# Mutating a minibinder against a bacterial nucleotidyltransferase

The target is a bacterial nucleotidyltransferase family protein.

Target sequence: MIRLPKDFKEFLQLLRLKGIEYLVVGGYAVAFYAFYGYPRATGDMNIWIAISKNNASKIVEALKEFGFNIPELQEGLFLEKEKNIRMGNPPLRIEILTSIDGVEFSECYEHKQAAIIDDVEINFISLGDLKKNKRASGRYRDLGDLEYLEKQ

Starting binder: GGFLVYMYVVNRGGGSREEKVENMFNQFRRLMAYIDKYTKDMSEEEAVKLLEAIADSFIELLDDSLDEPFSEEEIEAAREKFRKLIKEHRK

All structures and effects on binding here are computed predictions, not measurements.

## The binder's first strand and helices

Step 1. What does G13I + L61V do to the starting binder?

Prediction: Binding is much weaker. Originally, the backbone of binder loop residue Gly13 hydrogen-bonds to target Glu82, and Leu61, in the second helix, rests against target Asn84 and Arg86. Isoleucine restricts a backbone and valine has less reach, but the mutant cannot be placed reliably, so the cause is uncertain.

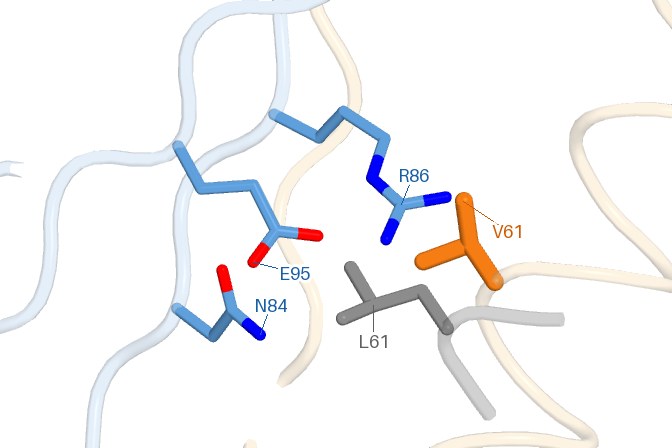
L61V near target Asn84, Arg86 and Glu95, with the old side chain gray, the new one orange and target residues blue. These views use one predicted model apiece and draw its polar contacts as dashes; the discussion ignores those that don't recur across predictions.

Step 2. How does M7F + N11L + Y34R + E60K fare?

Prediction: Affinity is expected to fall sharply, and no dependable pose emerges. Binder strand residue Met7 had nestled among target Phe68, Ile70, Leu77 and Ile85, with Asn11 against target Lys83 and Tyr34 against target Ile70. Binder Glu60 had formed salt bridges with target Arg86 and Arg93, which could repel a lysine.

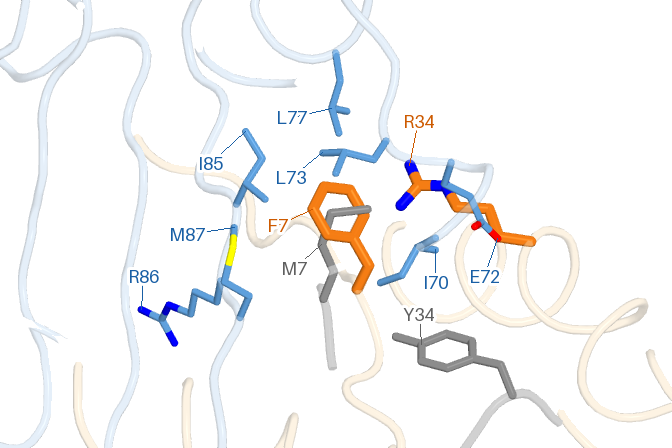
M7F and Y34R near target Ile70, Glu72, Leu77 and Ile85.

Step 3. What follows from S57Y + D64E in the second helix?

Prediction: This is a poorer predicted binder. Binder Tyr57 reaches target Pro90, Pro91 and Arg93 but loses the serine's side-chain hydrogen bond to target Arg86. Binder Glu64 gains a salt bridge with Arg86 while approaching the like-charged target Glu95. These mixed changes leave the decline unexplained.

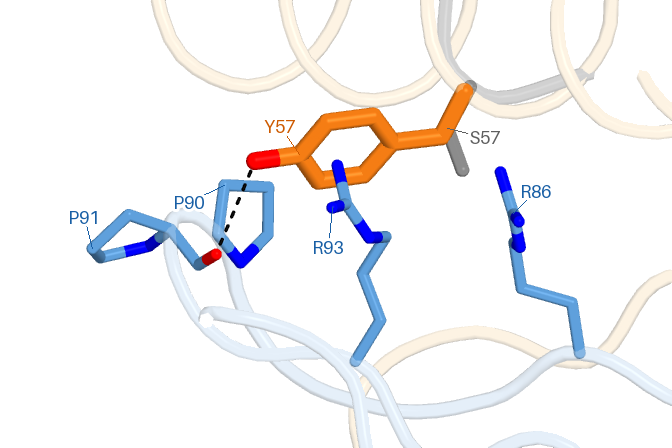
S57Y beside target Arg86, Pro90, Pro91 and Arg93.

## The loops flanking the strand

Step 4. What is the effect of L4W + V10F + N11Y + R12L?

Prediction: The set is predicted to be very harmful, leaving no trustworthy pose. Tryptophan may be too bulky where binder Leu4 met target Phe66, Phe68 and Met87, and leucine cannot reproduce binder Arg12's salt bridge with target Asp101. The new aromatics at binder 10 and 11, beside target Asn84 and Lys83, could also contribute.

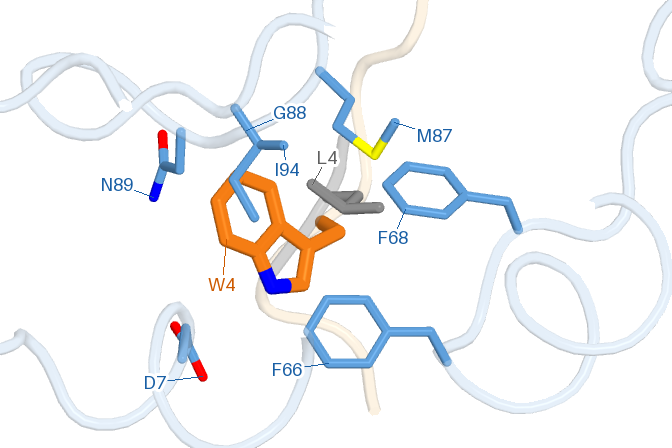
L4W near target Phe66, Phe68, Met87 and Ile94.

Step 5. How does the binder respond to V5P + R12Y?

Prediction: Predicted binding is greatly reduced. Binder Val5 and Arg12 had made backbone hydrogen bonds with target Gly88 and Glu82, anchoring both ends of the strand. Proline lacks an amide hydrogen, and both bonds disappear. The pose shifts, with binder Tyr12 lying against target Glu72 and the Asp101 salt bridge gone.

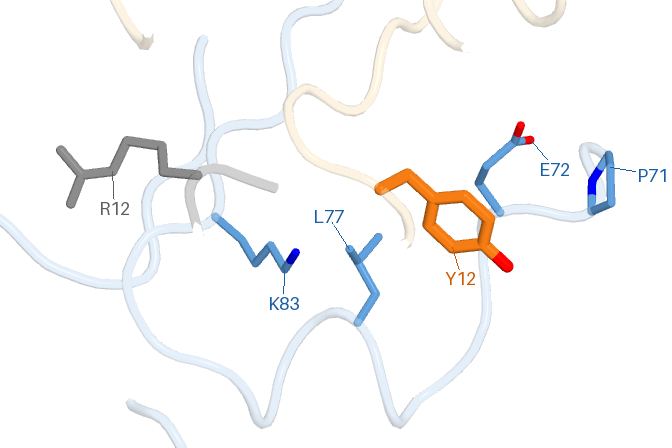
R12Y with target Pro71, Glu72, Leu77 and Lys83, the old binder overlaid on the new pose.

Step 6. What happens with R12T + L61D?

Prediction: Binding is far weaker. Binder Asp61 gains salt bridges with target Arg86 and Arg93, and Thr12 keeps the backbone bond to target Glu82. However, neither touches target Asn84 as before, and the link to target Asp101 is lost. The new charge pairs apparently cannot compensate.

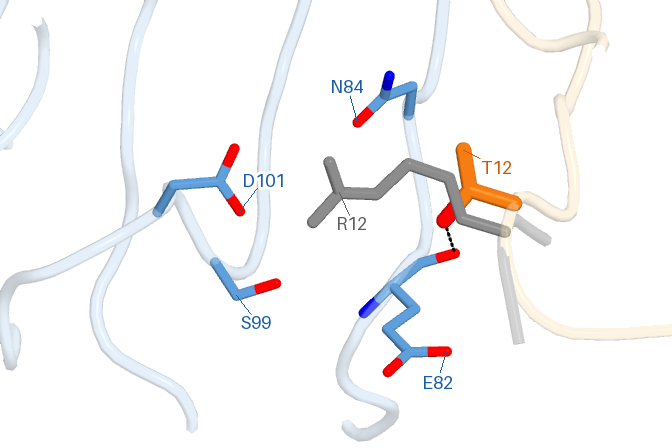
R12T near target Glu82, Asn84, Ser99 and Asp101.

## The target's hydrophobic patch

Step 7. Where does L4M + M7G lead?

Prediction: The pair is expected to reduce affinity substantially. Binder Met4 trades target Met87 for Ile94, while Gly7 only grazes the surface its methionine covered. Binder Phe3 also loses target Asp7, Phe8 and Phe66. Less buried hydrophobic surface is a plausible cause.

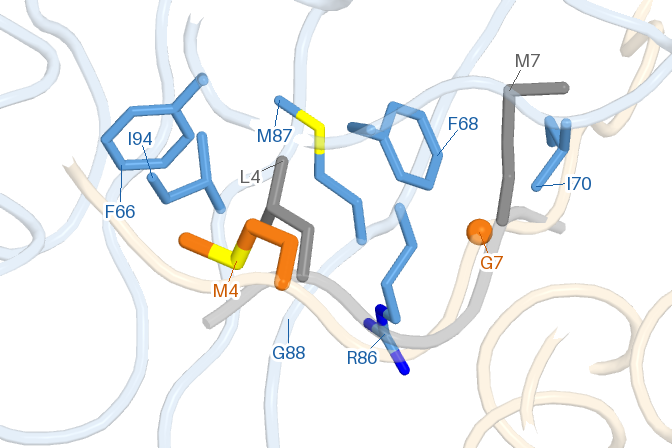
L4M and M7G with target Phe66, Phe68, Ile70, Met87 and Ile94.

Step 8. What about G2F + L4Y + V10Q + S57W?

Prediction: The result is a much poorer predicted binder. Binder Phe2 makes only glancing contact, Gln10 keeps its backbone bond, and Trp57 spreads over target Pro90 to Arg93 at the cost of a hydrogen bond to Arg86. Binder Tyr4 retains target Phe66 and Phe68 but loses Met87 and Gly88, perhaps because its hydroxyl resists burial.

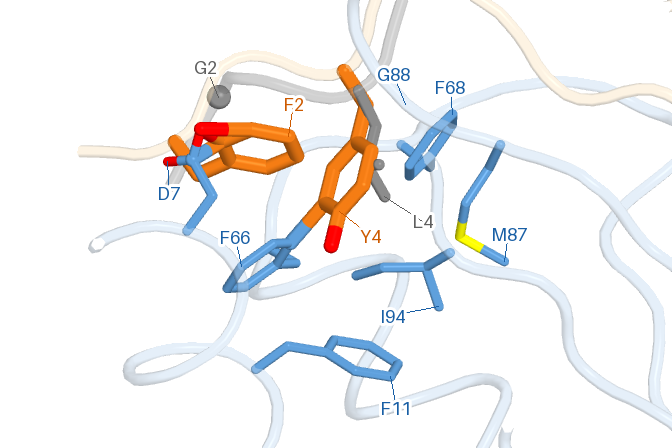
L4Y and G2F near target Asp7, Phe11, Phe66, Phe68 and Met87.

Step 9. What does L4F + G13R do?

Prediction: Predicted binding is improved, and this becomes the best design so far. Binder Phe4 keeps the leucine's partners and adds target Phe11, Leu63 and Ile94, suggesting that a plain aromatic ring fills this nonpolar pocket more fully. Binder Arg13 forms a salt bridge with target Glu82, as Arg12 now does too. This step alone cannot divide the credit.

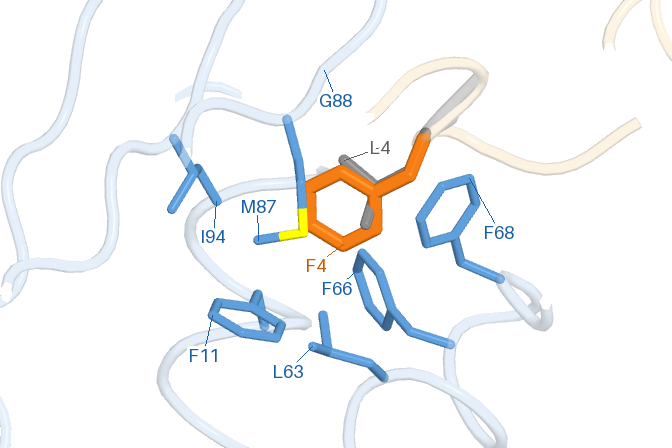
L4F among target Phe11, Leu63, Phe66, Phe68 and Ile94.

Step 10. With Phe4 and Arg13 carried forward, how does Y6D + Y38F fare?

Prediction: Binding is much weaker, with no reliable pose. Binder Tyr6 had covered target Arg86, Met87, Gly88 and Pro90, a surface that a short, charged aspartate is unlikely to match. Binder Tyr38, in the first helix, had only skimmed the target, making position 6 the likelier cause.

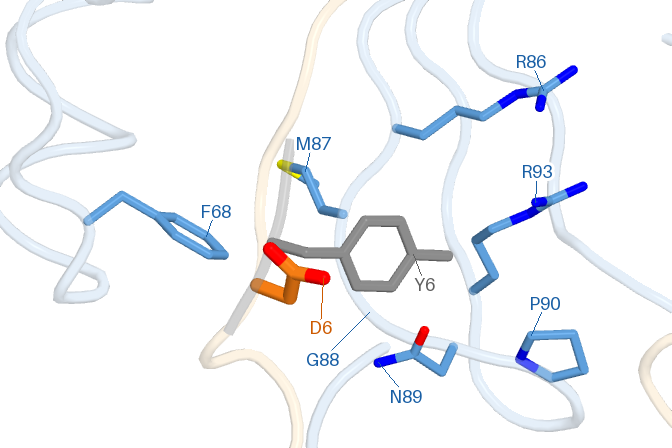
Y6D near target Arg86, Met87, Gly88 and Pro90.

Step 11. What comes of F3H + F4L + D64Q + L66Y?

Prediction: Expected affinity drops steeply. Binder His3 abandons the phenylalanine's hydrophobic partners, including target Phe8, Phe66 and Leu92, while Leu4 gives up target Phe11, Leu63 and Ile94. Binder Gln64 and Tyr66 lose backbone hydrogen bonds to target Arg139, and Tyr66's new bond to target Asp101 seems insufficient compensation.

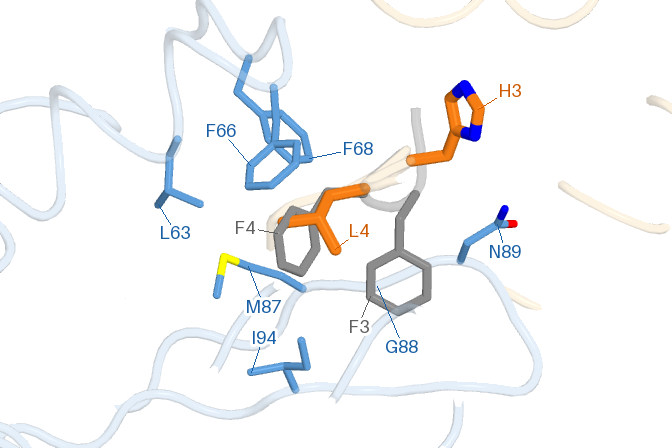
F4L and F3H with target Leu63, Phe66, Phe68, Asn89 and Ile94.

## The paired strands and the second helix

Step 12. How does V5F + V10I affect the strand?

Prediction: Predicted binding is heavily reduced. Both binder positions keep their backbone bonds, to target Gly88 and Asn84 respectively, so their own contacts do not explain it. Nearby binder Phe3 loses target Phe8, Gly88 and Leu92, hinting that added bulk displaces the loop.

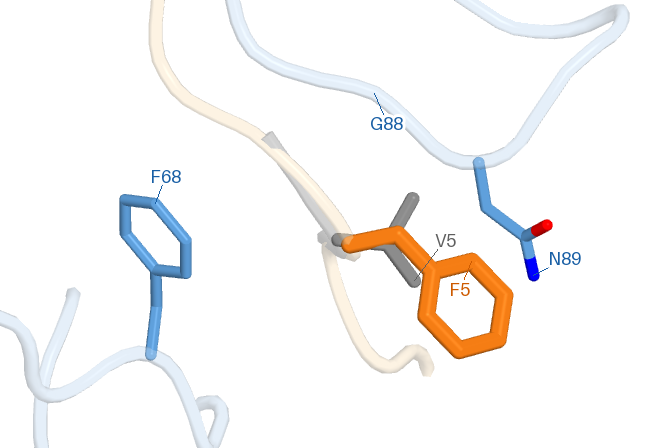
V5F beside target Phe68, Gly88 and Asn89.

Step 13. What changes with Y8F + R13G?

Prediction: Predicted binding is essentially unchanged, and the step 9 design is retained. Binder position 8 bonds to target Arg86 through its backbone with either ring. Binder Arg12 and Gly13 lack the salt bridges to target Glu82, at little apparent cost, which points to Phe4 as the main gain in step 9.

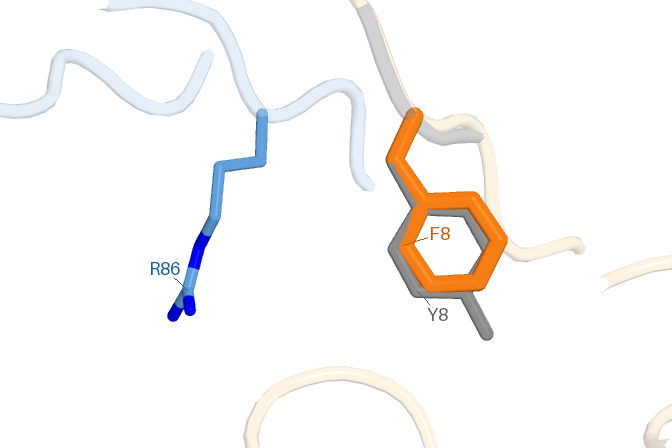
Y8F beside target Arg86.

Step 14. What is the outcome of Y8F + R13G + L61H + S65N?

Prediction: Binding is stronger, making this the best design so far. Since the first two mutations were neutral together, the helix pair probably accounts for it. Binder Leu61 had rested on target Arg86, whereas His61 also touches target Glu95 and hydrogen-bonds to the Asn84 backbone. Binder Asn65 bonds to Asn84 too, where serine only brushed target Arg139. Polar groups with enough reach seem to suit this surface. Binder Asp64 gains a salt bridge with Arg86, despite nearing Glu95.

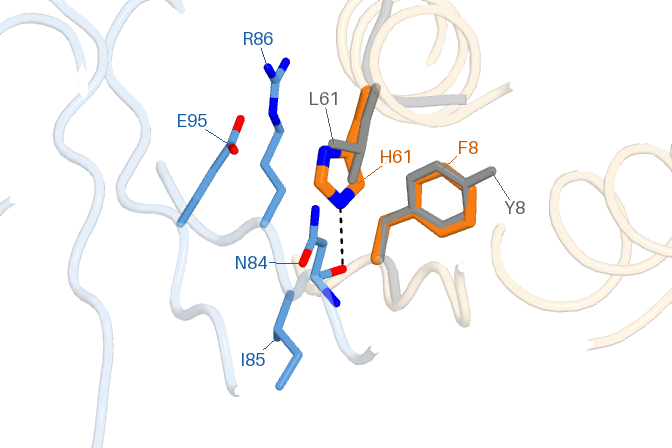
L61H and Y8F with target Asn84, Ile85, Arg86 and Glu95.

Step 15. From there, what does V5F + R12K + H61S + N65D do?

Prediction: The combination is predicted to be severely harmful. Binder Phe5 keeps the valine's contacts, but Lys12 misses target Asp101 despite its positive charge. Binder Ser61 bonds to target Arg86 and Arg93 instead of Asn84, and Asp65 loses its hydrogen bond to Asn84. Binder Ser57 also releases Arg86. Any of these could contribute.

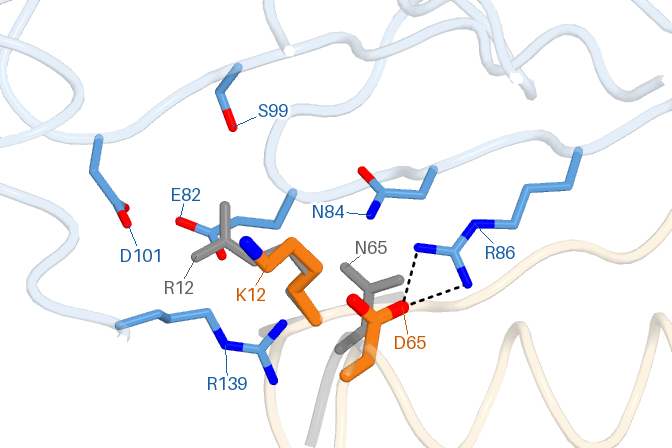
R12K and N65D near target Glu82, Asn84, Arg86, Asp101 and Arg139.

## The whole interface

The best design overall comes from step 14 and differs from the start by L4F + Y8F + L61H + S65N.

Final binder: GGFFVYMFVVNRGGGSREEKVENMFNQFRRLMAYIDKYTKDMSEEEAVKLLEAIADSFIEHLDDNLDEPFSEEEIEAAREKFRKLIKEHRK

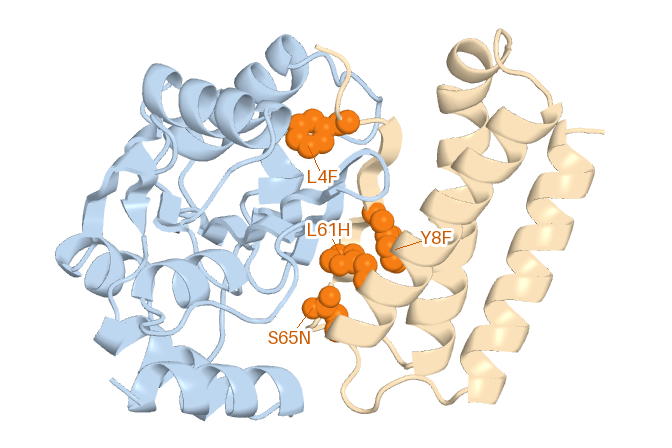
The final complex, with the target pale blue, the binder pale orange and side chains that differ from the start as orange spheres.

Every step combines mutations, so preferences at single positions are inferences. The predictions favor a binder strand whose backbone pairs with target Gly88, Arg86, Asn84 and Glu82 through positions 5, 8, 10 and 12. They favor phenylalanine at binder 3 and 4 and methionine at 7 to cover the hydrophobic patch, with Tyr6 lying against target Pro90.

On the polar side, they favor binder Arg12 reaching target Asp101, a small Ser57 and an acidic Glu60 facing target Arg86, and His61 with Asn65 hydrogen-bonding to target Asn84.

The changes to avoid, all seen in poorer predicted binders, are tryptophan or tyrosine at binder position 4, proline or phenylalanine at 5, large rings at 57, and replacing Phe3, Tyr6, Met7 or Arg12.